Substitutions in an antibody Fv against a DUF1934 family protein

The target, a DUF1934 family protein from a Bacilli bacterium: MSLSIEIKFKMIISHDTQKMEIDFIETGSKYHKNNKTYLKFKEPIIDTNEYNDLTLICSNDAITIIRNGKMRMHQHFYLHEFTTGYYTNEYITTEIKTYTNEYQFTNDFLYLDYDLYIEENKIGRYQMEVRIKGVDYEQGIPITSED

The starting Fv: VH: EVQLVQSGPELKKPGASVKVSCKASGYNVRGDFLNWVRQAPGQGLEWMGWIEMGDGDTTYADDFKGRFVFSLDTSVSTAYLQISSLKAEDTAVYYCERAWGIDNWGQGTLVTVSS VL: DIQVTQSPSSLSASVGDRVTITCITSTDISSWLNWYQQKPGKVPKLLISGATILQPGVPSRFSGSGSGTDFTLTISSLQPEDVATYYCLQQNPEGGTFGQGTKVEIK

Folding the sequences together gives this model.
């Protein structure tokens, strides 16, 4: 069974001397399976009315991010390790590598800091923060989870 | 080079068990998902479920919850499919393949269940 | 489980014909859909990933389209070597479902 949640998402993307911030608030769902927490929510695509489907599969020492939409990504993160993933758009599919600098996960907070590499070249540093809140009394009545 | 190498064909009697292996090599398997796919003779492909190669987390399609058990030996990067209480309708080729549109298939393992 | 309806179950066409195969899903799967080709006695081969992305080495006469619930594989000019069974696979983070398959033959 899933629980309805509110997600406050923030990402700081740094490459060279430039920083970009992305933030949004969306509703989503949370459920537990095999000692992992699944967070599912829509990620708005900048300058459009479209969304990616984002699934975060979170454990104590690892997170997997699966994105499907205009950009498709499957990425696995282990703290202080290089890991391999895949990035796809309508033009290419390519292997990516990430090094995870920091990962923290609790019931209401997720933080992930990583460096992204393509063909051994560092593309940037990504600092992701996700705050999680159950959807309950803001609408006056407790909200039950749904599948 | 990425490879998924499966164990050889099996001939079994009804009521027996079988364990099919799928050894992954040539990439970092940690965090990868492997599908198990069944194809009975003359029939279509059926998605049985998957296993996550880092921690052995599993998901089963509704029709494969029960006698079908996926497992993992991380020390040798090998996934297993175990089928218990074999029935004649379990006769099929069983494939492992990488999830998420990555075109790496095992060669298939024919399991024949016959009296 | 998400239901996937693939049609037609079989078709017969002449060399040079345009062939269209469809998959319809019971829920919105965005673009979590792949297309496979399987020739007799062979393992399946991925043609299209992410609904529209043609795999390396696949002839350009193959194309995929759609998102949401309605998906199409098109062969713009059928060739003798395209005789095969074609499958779609819906696969999102929670599971997967193959279509029933479409057997393509030459008249």
């Amino acid at each position: 069974m899933s629980l309805s949640i509110e997600i406050k998402f923030k990402m700081i993307i740094s490459h060279d001397t430039q920083k970009m911030e992305i933030d949004f608030i969306e509703t989503g769902s949370k459920y537990h399976k095999n000692n992992k927490t699944y967070l599912k929510f829509k990620e708005p695509i900048i300058d459009t009315n479209e969304y990616n489907d984002l699934t975060l599969i979170c454990s104590n020492d690892a997170i997997t991010i699966i994105r499907n939409g205009k950009m498709r990504m499957h990425q696995h993160f282990y703290l202080h390790e290089f890991t391999t993933g895949y990035y796809t758009n309508e033009y290419i599919t390519t292997e990516i590598k990430t090094y995870t600098n920091e990962y923290q996960f609790t019931n209401d907070f997720l933080y992930l800091d990583y460096d992204l590499y393509i063909e051994e070249n560092k593309i940037g540093r990504y600092q992701m923060e996700v705050r999680i809140k159950g959807v309950d009394y803001e609408q006056g009545i407790p909200i039950t989870s749904e599948d | 080079e990425v490879q998924l190498v499966q164990s050889g064909p099996e001939l079994k009697k009804p009521g027996a068990s079988v364990k099919v292996s799928c050894k992954a090599s040539g990439y970092n398997v940690r965090g990868d998902f492997l599908n198990w796919v069944r194809q009975a003779p003359g029939q279509g492909l059926e998605w049985m479920g998957w296993i996550e190669m880092g921690d052995g987390d599993t998901t089963y399609a509704d029709d494969f919850k029960g006698r079908f058990v996926f497992s993992l030996d991380t020390s040798v990067s090998t996934a297993y499919l175990q089928i218990s209480s074999l029935k004649a309708e379990d006769t099929a080729v069983y494939y492992c393949e990488r999830a998420w549109g990555i075109d790496n298939w095992g060669q298939g393992t024919l399991v024949t269940v016959s009296s | 489980d998400i239901q996937v309806t693939q049609s037609p179950s079989s078709l017969s066409a002449s060399v040079g014909d345009r062939v269209t195969i469809t998959c319809i899903t019971s829920t919105d799967i965005s673009s979590w859909l792949n297309w496979y080709q399987q020739k007799p006695g062979k393992v399946p081969k991925l043609l299209i990933s992410g609904a529209t992305i043609l795999q390396p080495g696949v002839p350009s006469r193959f194309s995929g389209s759609g998102s949401g619930t309605d998906f199409t594989l098109t062969i713009s000019s059928l060739q003798p070597e395209d005789v095969a069974t074609y499958y779609c696979l819906q696969q999102n983070p929670e599971g997967g479902t193959f279509g029933q398959g479409t057997k393509v033959e030459i008249k």

The site lies mostly on strands, running from Y31, K33, K36 and K40 past T55, I66 and N68 to H74, Y78 and Y86. Target residues have no prefix, while H: and L: mark the heavy and light chains, each numbered sequentially. Every structure and binding effect here is computed, and nothing is measured. Each step modifies the parent, the best design so far.

Step 1 pairs H:G31→S in CDR-H1 with H:R98→A in CDR-H3. The glycine grazes H74 and H76, and the arginine hydrogen-bonds to Y86. The pair is predicted to weaken binding. Serine adds hydrogen bonds with H76 and the T84 backbone, but alanine makes no lasting contact, and the H:D57 bond to N34 disappears. Losing the Y86 bond may be the cost, though the substitutions cannot be separated.

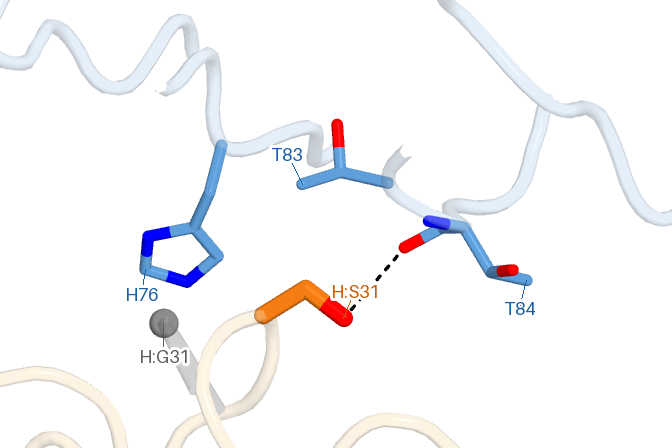
H:G31→S beside H76, T83 and T84, with the old side chain gray, the new one orange and target residues blue. These views use one predicted model apiece and draw its polar contacts as dashes; only those that persist from model to model count as bonds in the text.

Step 2 is L:S31→W in CDR-L1, where serine hydrogen-bonds to N68. This is expected to hurt. Tryptophan lies against Y51, N68 and G69 and bonds to N68 through its backbone, while H:D57 again lets go of N34. The added bulk seems a poor replacement for a small hydroxyl at this polar spot.

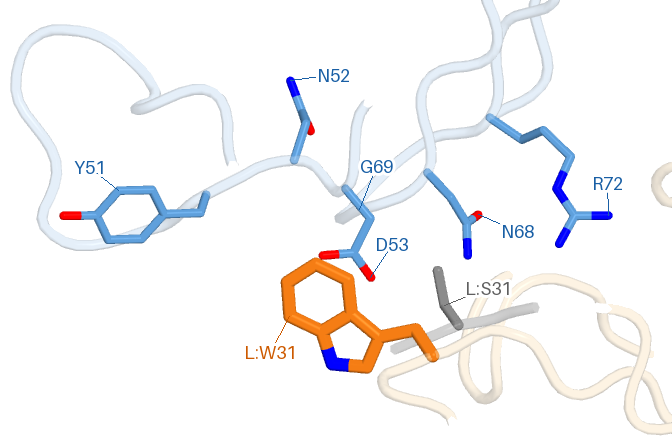
L:S31→W with Y51, D53, N68 and G69.

Step 3 combines H:G31→M, near H74 and H76, with L:S31→Y, at the N68 hydrogen bond. The prediction is that binding weakens sharply. The complex cannot be modelled reliably, so no new contacts can be read. Enlarging both small residues may crowd the interface.

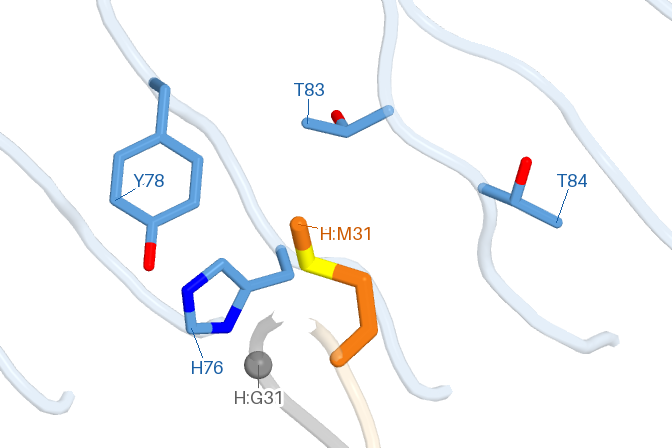
H:G31→M with H76, Y78, T83 and T84.

Step 4 tries L:S31→T, again replacing the serine bonded to N68. It is predicted to strengthen binding, and this design becomes the parent. Threonine keeps a hydrogen bond to N68 and adds a backbone one. Its branched side chain probably steadies the loop while preserving the hydroxyl.

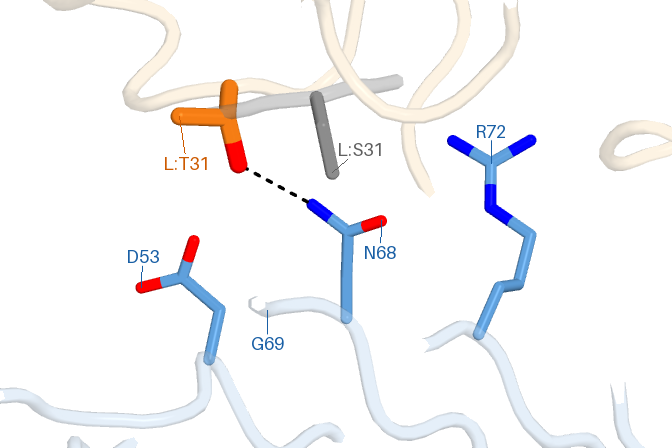
L:S31→T with D53, N68, G69 and R72.

Step 5 makes H:G31→P. In this parent, the glycine backbone hydrogen-bonds to H76. The substitution is predicted to be harmful. Proline rests against H76 without that bond, and L:W32 gains contact with R72. Proline lacks an amide hydrogen and restricts the backbone, either of which could spoil the close approach that glycine allows.

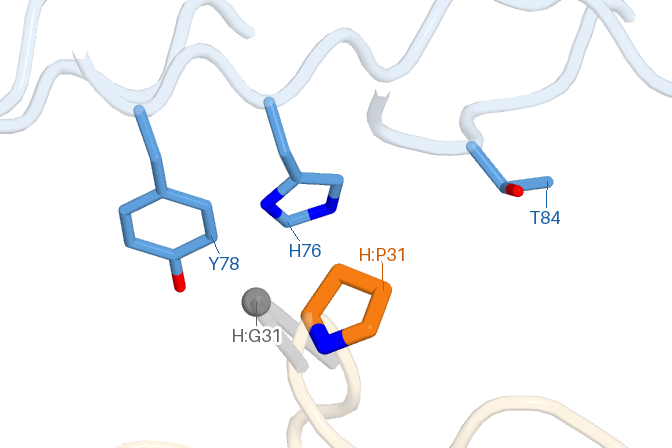
H:G31→P with H76, Y78 and T84.

Step 6 is L:E94→Y in CDR-L3. The glutamate lies against Y31 and K40, hydrogen-bonding to the first and forming a salt bridge with the second. Here the change is predicted to be very damaging. Tyrosine keeps only packing on Y31. Although L:T31 gains D53 and L:P93 gains Y38, L:P93 leaves I66 and H:D57 loses its bridge to K36. The large ring may displace the loop while replacing none of the polar bonds.

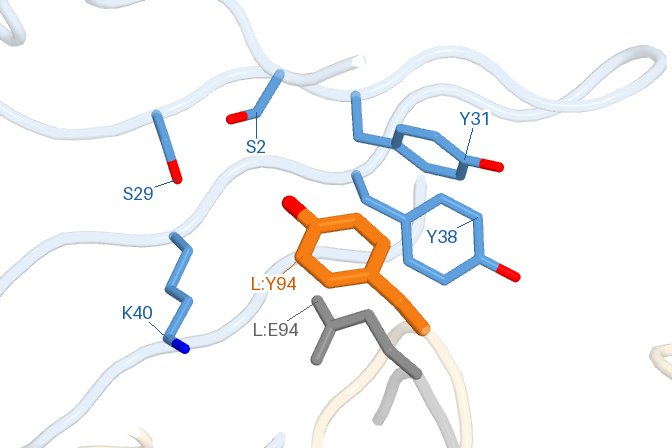
L:E94→Y with Y31, Y38 and K40.

Step 7 tests H:D57→E in CDR-H2, where aspartate touches N34 and forms a salt bridge with K36. The substitution is predicted to be tolerated, with no real gain, so the parent stays. Glutamate keeps the N34 contact but not the bridge. H:E52 and H:D55, which also pair with K36 in the starting design, may make it dispensable.

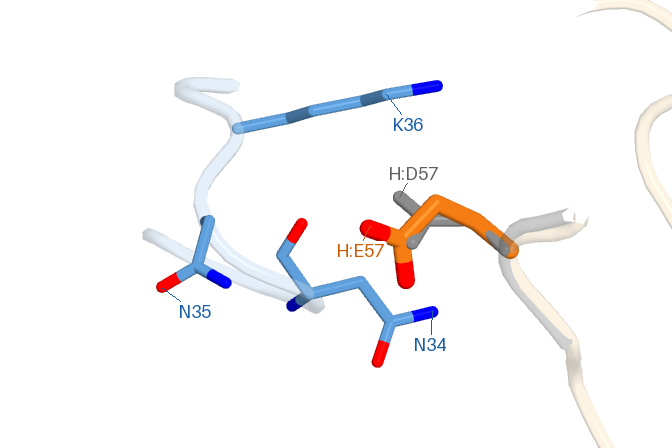
H:D57→E with N34, N35 and K36.

Step 8 makes H:W100→F in CDR-H3. Tryptophan sits against I66 and has a backbone hydrogen bond to R72. This is expected to help, and it is carried forward. Phenylalanine retains I66 and loses the R72 bond. A smaller ring may fit this hydrophobic patch more easily, but the contacts alone do not explain the gain.

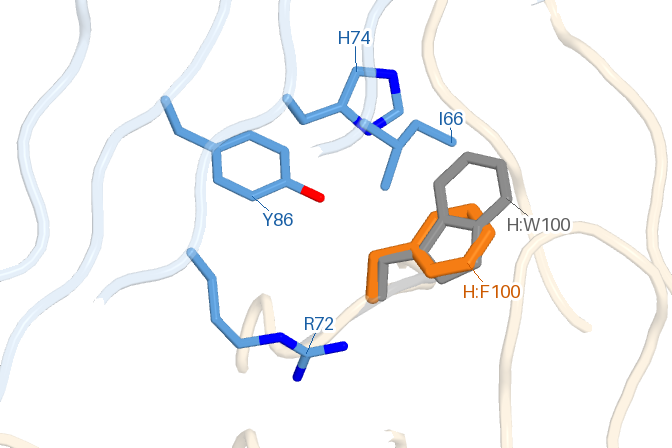
H:W100→F with I66, R72, H74 and Y86.

Step 9 is L:W32→K in CDR-L1, replacing a ring that covers D53, I66 and N68. Binding is predicted to weaken greatly. Lysine loses that packing and puts a positive charge near K40. L:P93 gains Y38, but hydrogen bonds from H:G31 to H74, H:T58 to N34 and L:T31 to N68 vanish. Lost surface and repulsion together probably unsettle both chains.

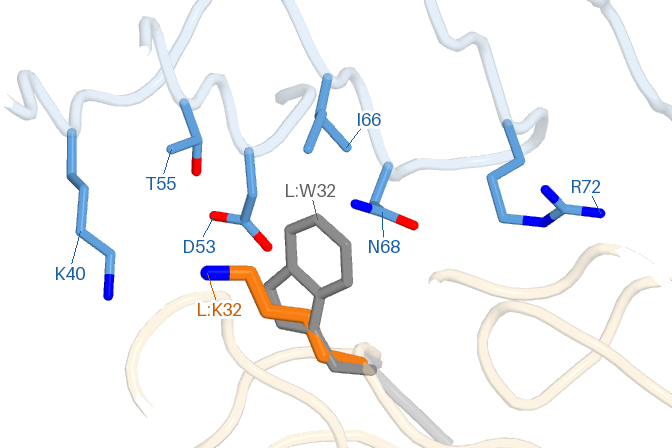
L:W32→K with K40, D53, T55, I66 and N68.

Step 10 tries H:A99→L in CDR-H3, where alanine has no lasting contact with the target. It is predicted to be harmless but no better, and is not kept. Leucine does not engage the target either, which likely explains the indifference, though L:I53 picks up K70.

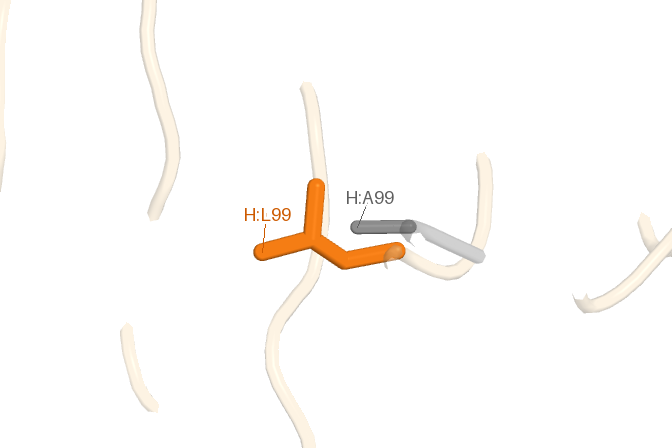
H:A99→L, with no target residue near enough to draw.

Step 11 pairs H:R30→D with H:D55→E. The CDR-H1 arginine lies along Y78 and forms a salt bridge with E81, while the CDR-H2 aspartate pairs with K36. Predicted binding is essentially unchanged, and the parent stands. H:E55 keeps the K36 bridge, whereas H:D30 only brushes H76 and T84. The arginine's contacts may matter little, unless the glutamate offsets their loss.

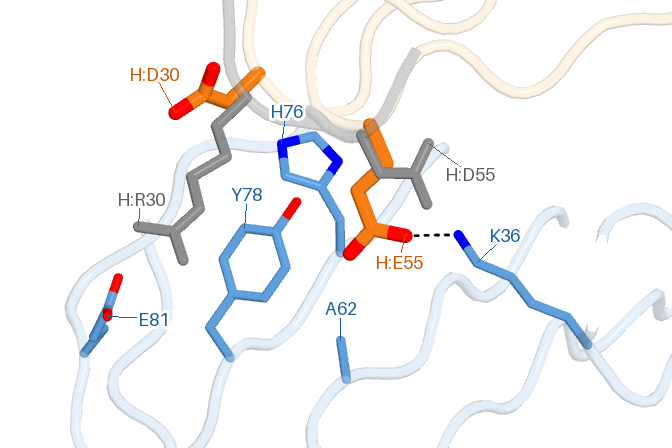
H:R30→D and H:D55→E with K36, H76, Y78 and E81.

Step 12 combines H:D57→R with H:F100→Q. The aspartate touches N34 and bridges to K36, and the phenylalanine rests on I66. Together they are expected to hurt badly, and no reliable binding arrangement emerges. Arginine could repel K36, and glutamine offers I66 a polar group in place of a ring, but neither is tested alone.

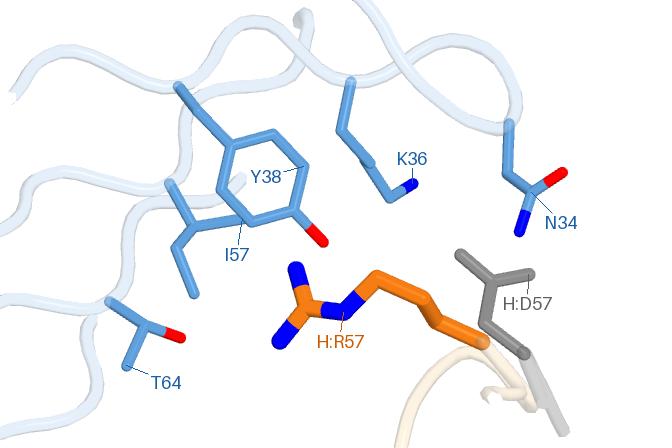
H:D57→R with N34, K36, Y38 and I57.

Step 13 joins H:G31→M to H:D57→A. The glycine backbone now bonds to H74, and the aspartate contacts N34 and K36. This combination is predicted to be damaging. Methionine keeps the H74 bond and reaches H76 and T83, while alanine retains only N34. L:W32 gains a hydrogen bond to D53, and L:S49 leaves R72. Since step 7 loses the K36 bridge without penalty, the likelier causes are the missing negative charge or the bulk at H:31.

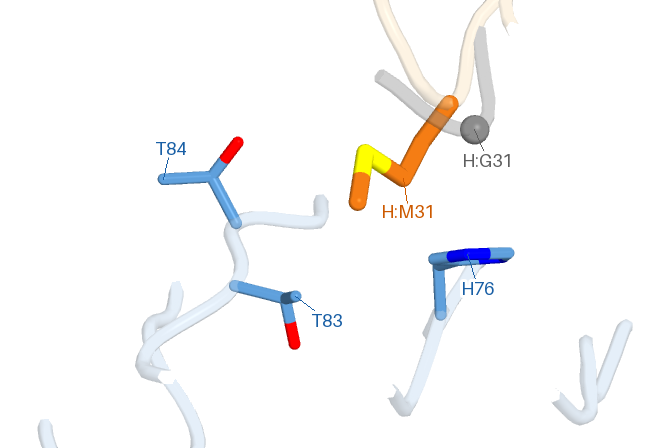
H:G31→M with H76, T83 and T84.

Step 14 pairs L:I53→P in CDR-L2 with L:E94→P. The isoleucine touches N89 and E90, and the glutamate bonds to Y31 and K40. The pair is predicted to be advantageous and gives the new parent. L:P53 meets R72, L:P94 nestles against Y31, K33 and Y38, and H:F33 gains I57. L:T31 takes over the D53 hydrogen bond from L:S30 and now bonds to N68 only through its backbone. The prolines may stiffen their loops in a well-fitting shape, though neither can be credited alone. The salt bridge to K40 is evidently replaceable, which suggests that shape contributes to the tyrosine result in step 6.

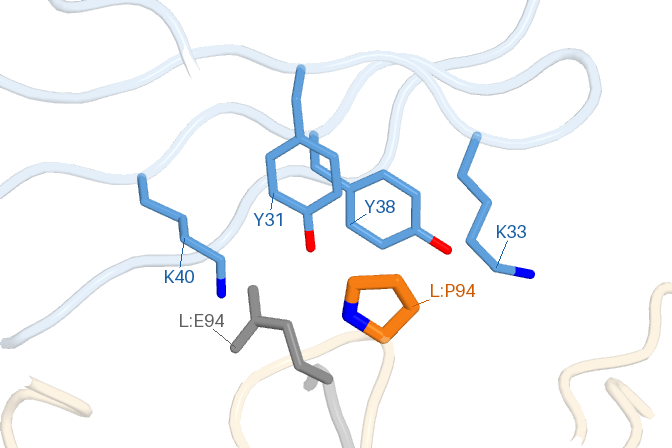
L:E94→P with Y31, K33, Y38 and K40.

Step 15 makes H:N28→S and L:S30→H, both in CDR1 loops. The asparagine skims T84 and Y86, and the serine lies against D53. These are predicted to be tolerated without benefit, and are not kept. H:S28 only grazes T84, and L:H30 only grazes K42 and D53, so both positions appear peripheral.

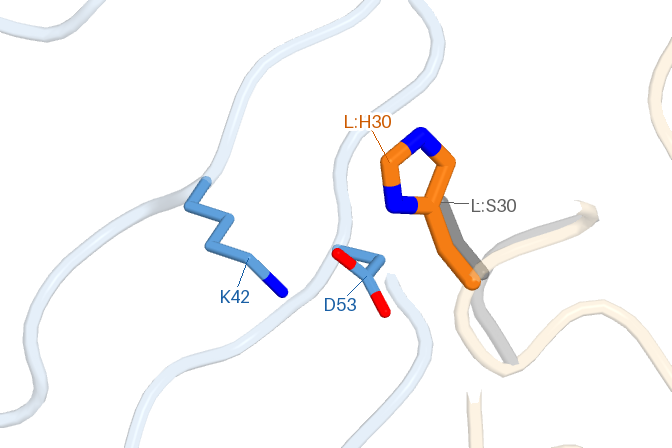
L:S30→H with K42 and D53.

The best design comes from step 14 and carries L:S31→T, H:W100→F, L:I53→P and L:E94→P. Its interface is modelled with confidence, and it is predicted to bind much more strongly than the start.

Its sequence: VH: EVQLVQSGPELKKPGASVKVSCKASGYNVRGDFLNWVRQAPGQGLEWMGWIEMGDGDTTYADDFKGRFVFSLDTSVSTAYLQISSLKAEDTAVYYCERAFGIDNWGQGTLVTVSS VL: DIQVTQSPSSLSASVGDRVTITCITSTDISTWLNWYQQKPGKVPKLLISGATPLQPGVPSRFSGSGSGTDFTLTISSLQPEDVATYYCLQQNPPGGTFGQGTKVEIK

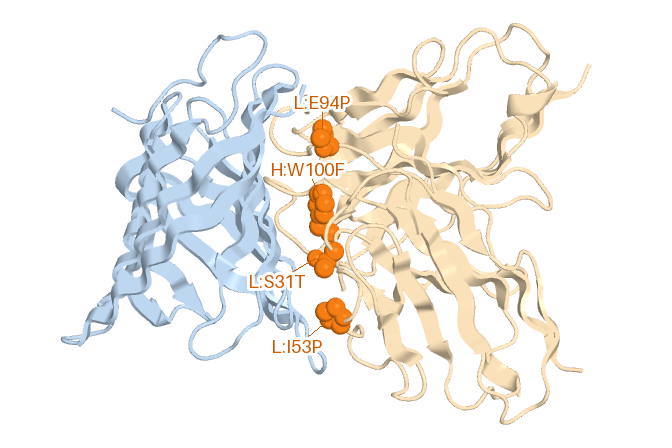
The whole final complex, with the target pale blue, the binder pale orange and side chains that differ from the start as orange spheres.

Against this target, the predictions favor aromatic cover around I66, from tryptophan at L:32 and phenylalanine at H:100. They favor a small hydroxyl residue, preferably threonine, at L:31 beside D53 and N68, and glycine at H:31 beside H74 and H76. K36 is met by acids at H:52, H:55 and H:57, and Y86 by H:R98 and H:I102, though only H:57 among these is varied alone. Compact prolines at L:53 and L:94, favored as a pair, fit against R72 and the Y31, K33 and Y38 patch. H:28, H:30, H:99 and L:30 appear more permissive. The predictions argue against large rings at L:31 or L:94, proline at H:31 and lysine at L:32 near K40. Less certainly, they discourage other side chains at H:31, removing H:R98, losing the acid at H:57 and placing a polar residue at H:100.